Client: The target is a MobA/MobL protein domain-containing protein, and the site mixes exposed strand backbone, greasy side chains and charges of both signs. How does a small binder satisfy hydrogen bonding, nonpolar packing and electrostatics together? Here are the sequences.

Target: MAIFHLSVKPISRSAGRSSTAAAAYRAGCEITDERTGEVHDYTRKGGIASTDLVLPDGAPEWATDRSALWNAAEVAERRKDACVAREFEVALPDELSPDERRRLAMDFAKEMANAEGCAVDVSIHAPGKEGDSRNHHAHILRTTRKVGVDGLTDKLDTEKAGRNRAADLNAATGKRHRSPSGSPQLEGSRH

Starting minibinder, 63 residues: MINIKLENIKEGLKPVKIFIKVDKKIIREIIDNGVEVDKEEKLLKILKQLDEIEKIVEELEKQ

Predicted complex (target, then binder):
Amino acid sequence: MAIFHLSVKPISRSAGRSSTAAAAYRAGCEITDERTGEVHDYTRKGGIASTDLVLPDGAPEWATDRSALWNAAEVAERRKDACVAREFEVALPDELSPDERRRLAMDFAKEMANAEGCAVDVSIHAPGKEGDSRNHHAHILRTTRKVGVDGLTDKLDTEKAGRNRAADLNAATGKRHRSPSGSPQLEGSRH
Amino acid sequence: MINIKLENIKEGLKPVKIFIKVDKKIIREIIDNGVEVDKEEKLLKILKQLDEIEKIVEELEKQ
Repeated sequence: MAIFHLSVKPISRSAGRSSTAAAAYRAGCEITDERTGEVHDYTRKGGIASTDLVLPDGAPEWATDRSALWNAAEVAERRKDACVAREFEVALPDELSPDERRRLAMDFAKEMANAEGCAVDVSIHAPGKEGDSRNHHAHILRTTRKVGVDGLTDKLDTEKAGRNRAADLNAATGKRHRSPSGSPQLEGSRH
Repeated sequence: MINIKLENIKEGLKPVKIFIKVDKKIIREIIDNGVEVDKEEKLLKILKQLDEIEKIVEELEKQ
């Protein structure tokens, strides 16, 4: 059975998160955060089927290095509450082969990268071991700024959007349910 | 089954529209290249669901 699932949430310093940690965890690699000196080592993490960094056409060579890219995202933001990345979780149809699912995720990332001028870091993780091996997802990090010759530059137009309503649409019949509240936050917790 | 969670509609609708577009393109290409009847039927169901989701997204965008 096909499941359409897409969620979008910030990687925010106010929630104690960083783009370097988020990227290292999802890709199962090591990134040293040059701004803080912290080493994010997830090289022993299992369950990662593939990881790919997707850039807009004509992107400069510096942006092809995952560590350089996500460190650029950290240094581009001066605020202690900055949003340093946007995370996407998308369902990939079980009816597709593994190669077809990877192509879908990569094409989505490339279309988004070209449409916005941003870098997109795609990780496909193996389905959970229990229950539902048909639940395939891509975990995608997107820069909030455009890729320029010497680093990340302007905020994406979509990242400059004013306050808007949250939406939580969950329907078997295709009808939508709209939430008037803002984005959910983890109350009273710093991890 | 449809699940779309957006903390901010303006930040999320463009990627949702892109994802729907890419899903349709890829699935149509797979069908056009030829697949078993069973897989084709499942993929056609997904295309119908994507059309339904697209209508929902259009309605959400109007608000």

Consultant: All structures and binding outcomes here are computed, and none is measured. The binder begins with a strand whose backbone pairs with target F4, L6 and V8 on one side and target A167, L169 and A171 on the other. Its first helix lies across target F88, L104 and F108, and its second reaches from target E95 to L169. Each mutation is in the binder, and each mutant is compared with the running best, initially the starting design.

Client: Binder E11, in the first helix, forms a salt bridge with target R86 but sits near the like charge of target E159. What does E11L do?

Consultant: It is predicted to be harmless, with no gain, so it is not kept. Leucine packs against target T158 and E159, and the pose shifts. Losing an attraction and a repulsion together may roughly cancel.

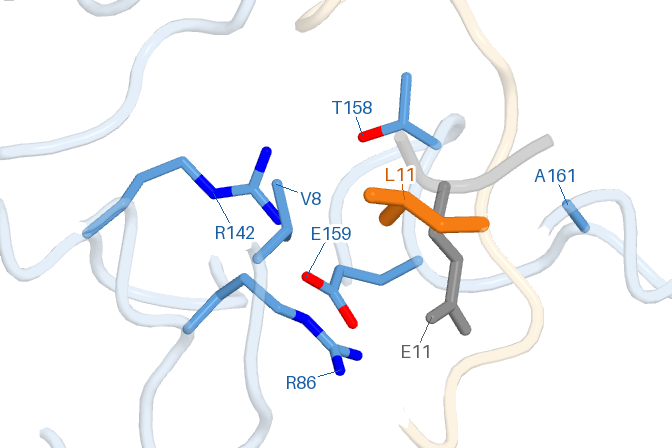
E11L near target R86, T158 and E159, with the old side chain gray, the new one orange and target residues blue. Here and below, any dashes link polar atoms that lie close in one sampled model; the text counts only contacts that most of the models share.

Client: And P15L/V16I? In that same helix, the proline rests on target F88 and M112, and the valine on target L6.

Consultant: The pair ranks far worse. Isoleucine still meets target L6, but leucine retains only target F88, and the binder's strand loses some hydrogen bonds. The extra bulk may seat the helix poorly, though either mutation could be responsible.

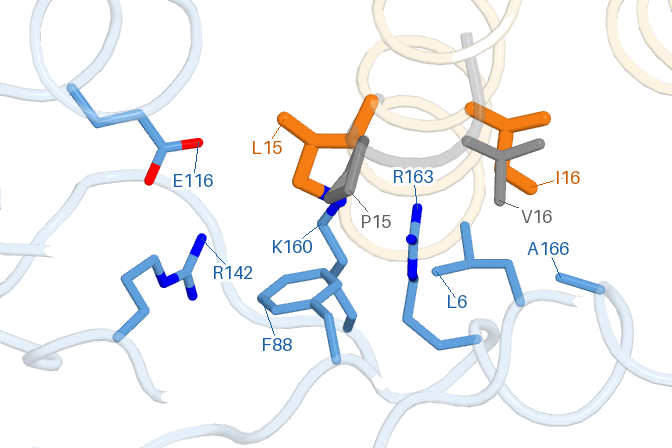
P15L/V16I with target L6, F88 and E116.

Client: Late in the first helix, binder E29 makes a salt bridge to target R103. How does E29L fare?

Consultant: The calculation strongly disfavors it and finds no reliable placement for the binder. Leucine cannot pair with arginine, so that bridge probably helps anchor the helix.

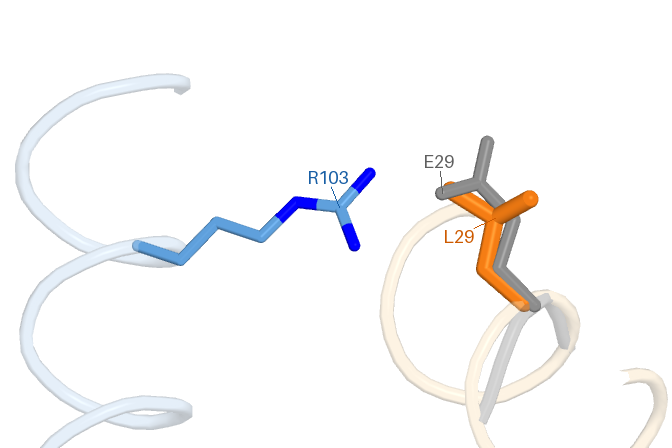
E29L beside target R103, with the mutant laid onto the earlier design's pose.

Client: What about P15L/E29D, changing the proline on target F88 and M112 along with the partner of target R103?

Consultant: This mutant also ranks far worse. Aspartate preserves the bridge, while leucine again misses target M112. Suspicion falls on P15L, although the shorter acid is not tested alone.

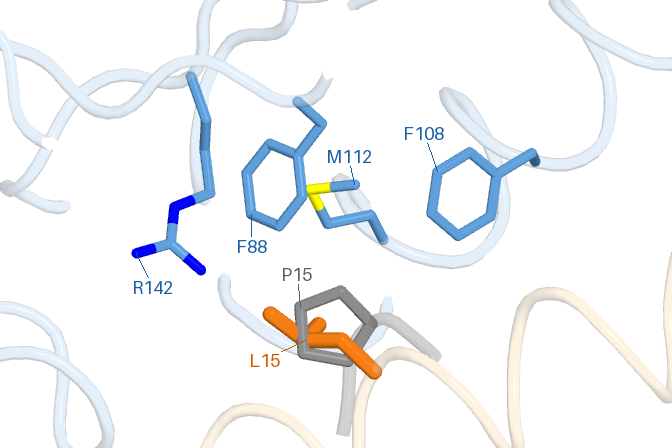
P15L among target F88, F108 and M112.

Client: In the second helix, binder L43 only grazes target E95 and L96, while binder I46 leans on target P93 and E95. What comes of L43F/I46F?

Consultant: The ranking hardly moves, and the starting design stays. The ring at 43 contacts target E95 and L96, and the ring at 46 contacts target A2 and P93. Binder K39 loses its bridge to target E100, perhaps offsetting the added packing.

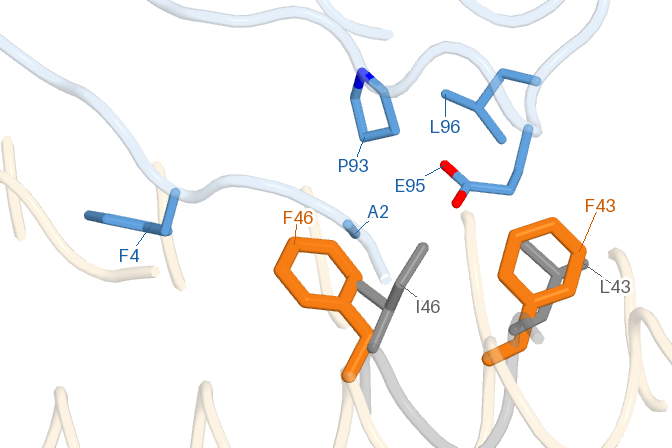
L43F/I46F with target A2, P93, E95 and L96.

Client: Consider F19V/V22Y in the first helix. Binder F19 nestles among target F4, L6, V90, L104 and F108, and binder V22 touches target D107, F108 and E111.

Consultant: Together they are predicted to be very harmful. Tyrosine adds a hydrogen bond to target E111, but valine reaches only target L6 and F108, and the pose shifts. An underfilled hydrophobic pocket is a plausible cause, though the two effects cannot be separated.

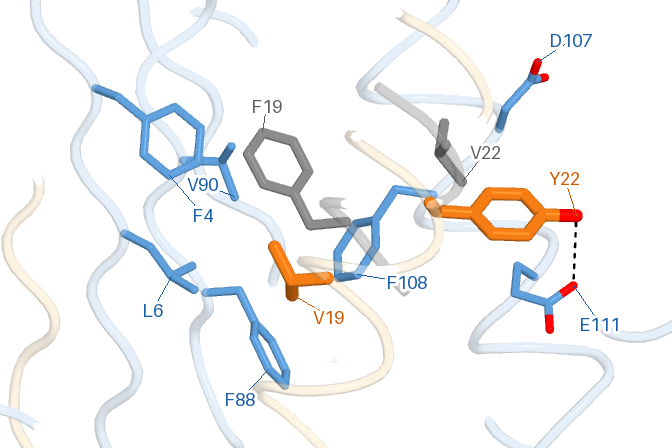
F19V/V22Y with target F4, L6, V90, F108 and E111.

Client: Binder E7, in the loop after the strand, lies against target K9 and P10. What happens with E7V?

Consultant: It ranks worse. Valine leaves those partners and merely brushes target A166 and A167, while neighboring binder N8 loses target N164. A short, branched side chain may suit this turn less than a flexible polar one.

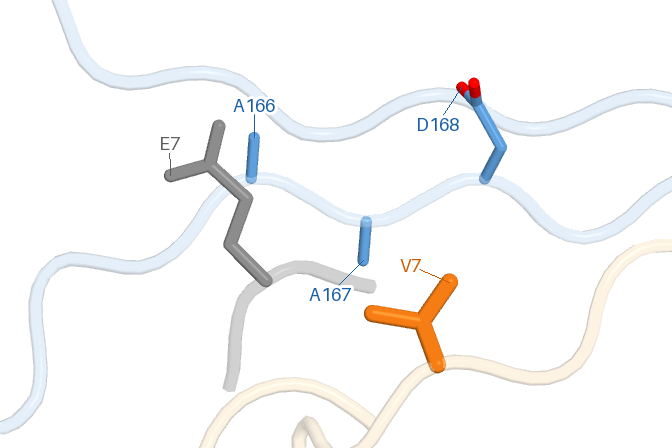
E7V near target A166, A167 and D168, with the old binder laid onto the new pose.

Client: Take K5E/E29Y. On the strand, binder K5 pairs its backbone with target L6 and V8 and touches target S7 and D168; binder E29 bridges to target R103.

Consultant: The combination is heavily disfavored by the calculation, with no dependable pose. Glutamate might repel target D168, but removing the acid at 29 has already proved costly in the predictions, so K5E cannot be judged separately.

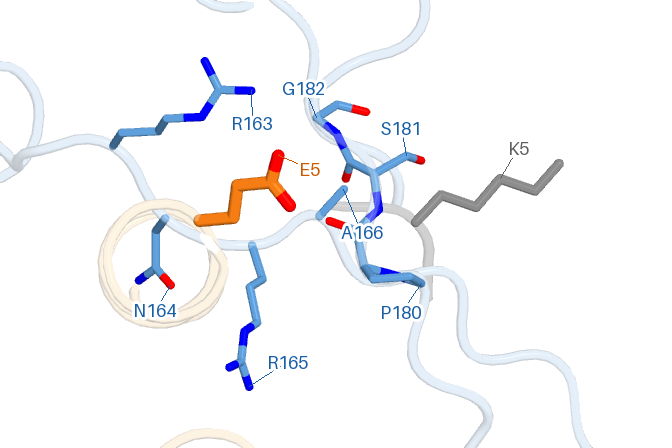
K5E with target R163, N164, R165 and A166, the mutant laid onto the earlier design's pose.

Client: What does P15L do alone, replacing the proline against target F88 and M112?

Consultant: It ranks far worse, enough to account for both double mutants containing it. Once more leucine touches target F88 but loses target M112, and some strand contacts go. Proline's compact ring, or the shape it gives the helix, probably fits this spot better.

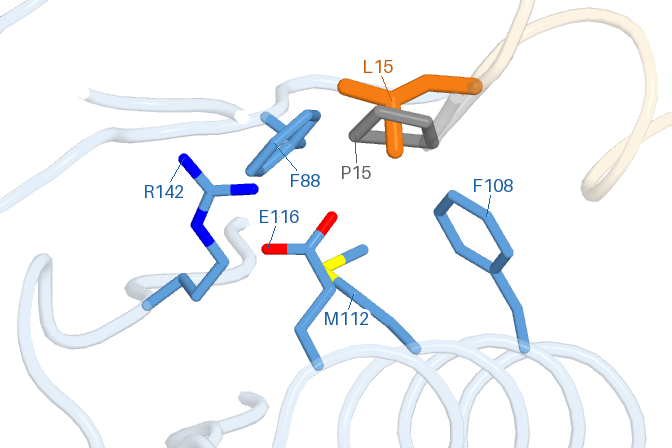
P15L with target F88, F108, M112 and R142.

Client: How about I4V/F19D? Binder I4, on the strand, touches target F4 and L169 and pairs with the latter's backbone; binder F19 fills the pocket by target V90 and F108.

Consultant: Severe harm is predicted, and no convincing complex emerges. Burying a carboxylate among nonpolar groups is expensive, making F19D the likelier cause, although I4V is not isolated.

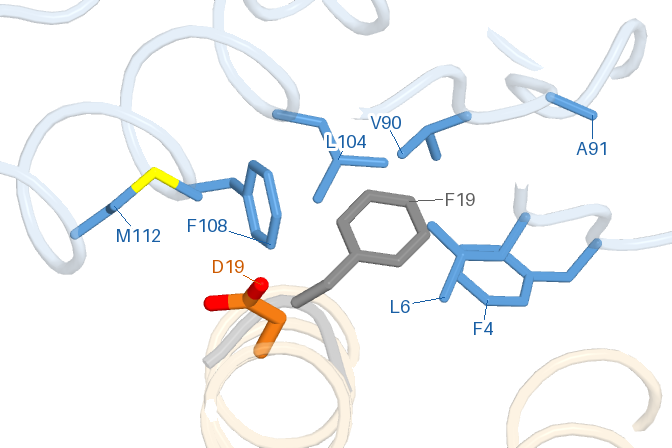
F19D amid target F4, L6, V90, L104 and F108.

Client: Binder E59, late in the second helix, has no consistent target partner. What does the charge reversal E59K do?

Consultant: It is predicted to be harmless but brings no benefit, so it is dropped. Lysine finds no lasting partner either, which probably explains the indifference.

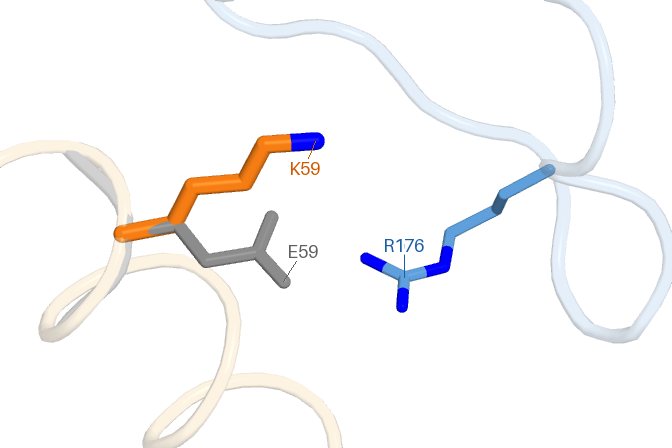
E59K with target R176.

Client: And E11Q/I53W? Binder E11 bridges to target R86 near target E159, and binder I53, in the second helix, rests on target F4.

Consultant: They rank about level with the starting design, which remains the running best. Glutamine hydrogen-bonds to target R86 and the backbone of target E159, while tryptophan sits against target A171 instead of F4. These may simply be even trades.

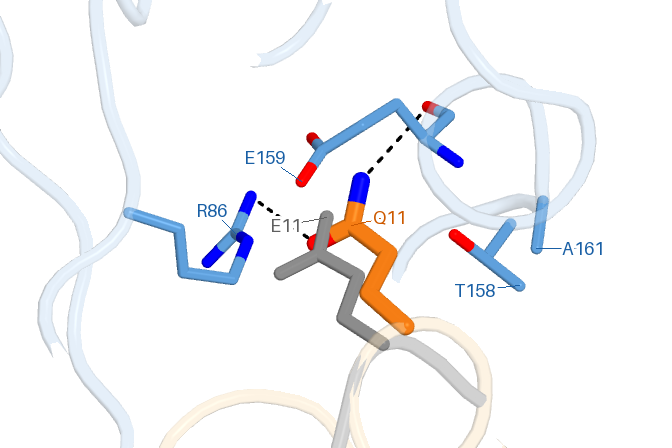
E11Q with target R86, T158 and E159.

Client: What about N3S/I27F? Binder N3 pairs its backbone with target F4 and L6 and hydrogen-bonds to target H5. Binder I27, in the first helix, makes no regular target contact.

Consultant: This mutant ranks better and becomes the running best. Serine keeps the strand pairing and the bond to target H5, while phenylalanine reaches target F4, L96 and L104. Covering that greasy patch is an appealing explanation, but neither mutation can be credited alone.

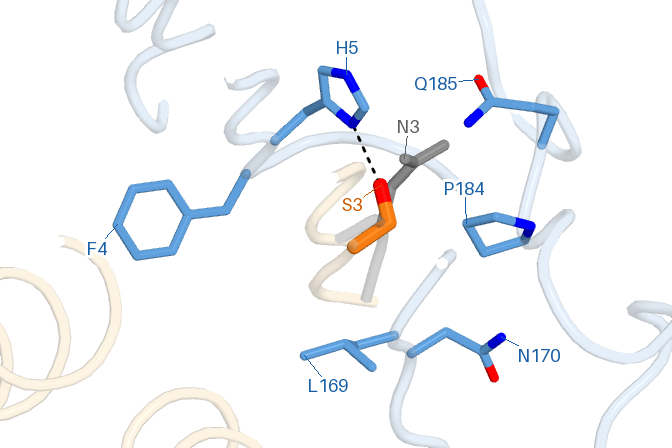
N3S with target F4, H5, L169 and N170.

Client: In that design, binder E11 still touches and bridges to target R86, close to target E159. What does E11A do?

Consultant: It is predicted to be helpful and is carried forward with N3S/I27F. Alanine still touches target R86, and binder N8 gains a hydrogen bond to the backbone of target G162. Leucine and glutamine also removed the charge without a gain, albeit in other backgrounds, so small size may matter too.

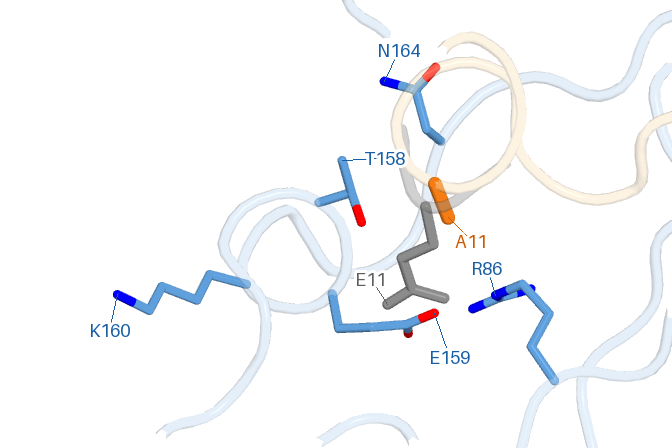
E11A with target R86, T158, E159 and N164.

Client: Then A11P, replacing the alanine against target R86?

Consultant: The calculation neither favors nor disfavors it, so alanine stays. Proline keeps that contact, and binder N8 switches its hydrogen bond from target G162 to R86. Proline is compact and often tolerated near a helix's start, which may explain the tie.

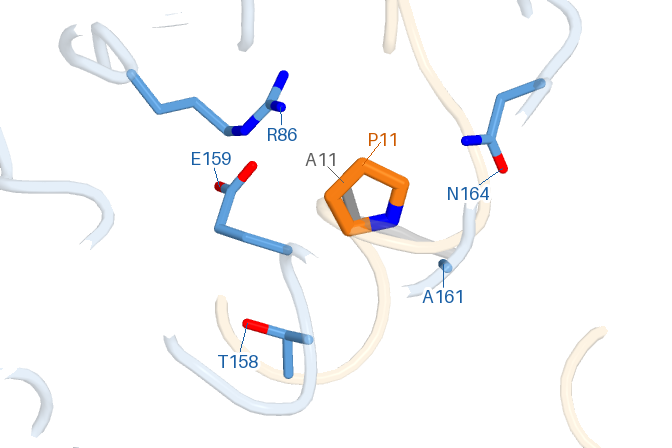
A11P with target R86, T158 and E159.

Client: Consider F19Y/Q49I. Binder F19 now contacts target F4, L6, V90 and F108, and binder Q49, in the second helix, touches target A171.

Consultant: The pair ranks far worse, and the binder's placement becomes uncertain. The pocket may lack room or a partner for tyrosine's hydroxyl, though Q49I could contribute.

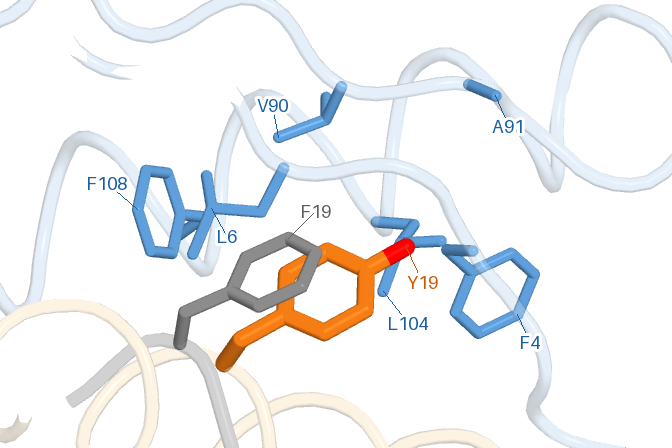
F19Y among target F4, L6, V90 and F108.

Client: Binder S3 pairs its backbone with target F4 and L6. How does S3L fare?

Consultant: It is predicted to be harmless, without improvement, and serine is retained. Leucine preserves the pairing and lies against target H5. The position seems to work mainly through its backbone, hinting that I27F drove the earlier gain.

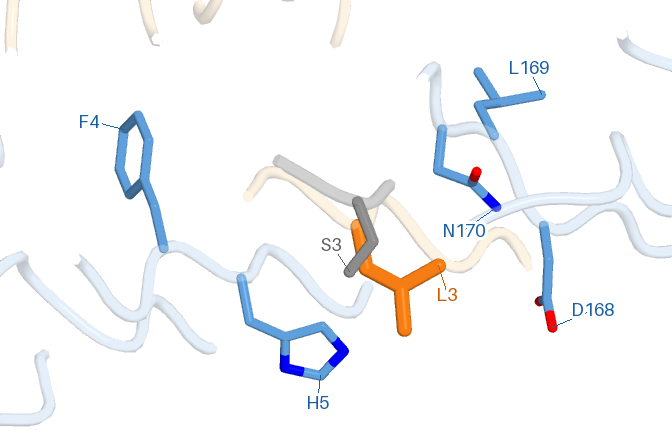
S3L with target F4, H5 and L169.

Client: And N8D/Q49E? In the loop, binder N8 hydrogen-bonds to the backbone of target G162 and touches target N164; binder Q49 meets target A171.

Consultant: The calculation disfavors this mutant. Aspartate turns to target P10 and bridges to target R86, while glutamate scarcely reaches target R176. The pose shifts and the strand loses backbone bonds to target L169 and A171, a cost the new bridge apparently cannot repay. Either mutation could be the cause.

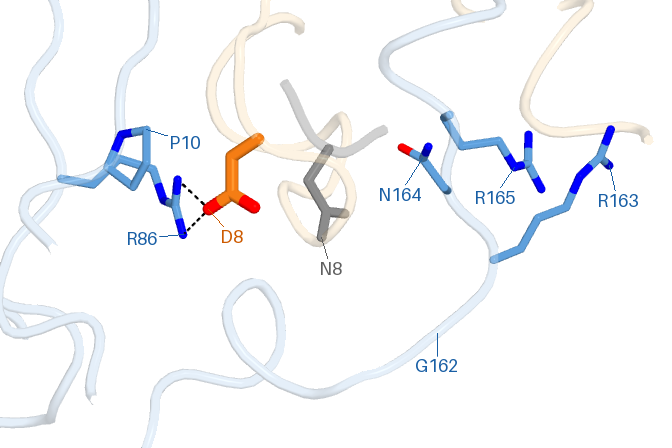
N8D with target P10, R86, G162 and N164.

Client: Which design comes out best overall?

Consultant: N3S/E11A/I27F, which ranks better than the start and has a confidently predicted interface.

Final sequence: MISIKLENIKAGLKPVKIFIKVDKKIFREIIDNGVEVDKEEKLLKILKQLDEIEKIVEELEKQ

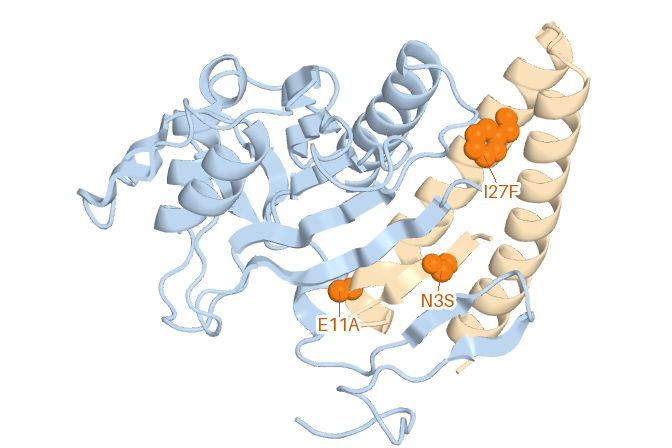
The whole final complex, with the target pale blue, the binder pale orange and side chains that differ from the start as orange spheres.

Client: So what does this target want from a binder?

Consultant: The predictions favor a strand, binder positions 2 to 6, paired with target backbone on both sides, with latitude in the side chain at 3. In the first helix, they favor proline at 15 against target F88, phenylalanine at 19 in the pocket by target V90 and F108, and probably another phenylalanine at 27 over target F4, L96 and L104. They also favor an acid at 29 for target R103 and a small, uncharged residue at 11 beside target R86. The second helix appears tolerant at 43, 46, 53 and 59.

The calculation disfavors leucine at 15 or 29 and valine at 7. On the evidence of double mutants only, it also argues against shrinking binder F19, making it polar, or placing acids at 8 and 49 together.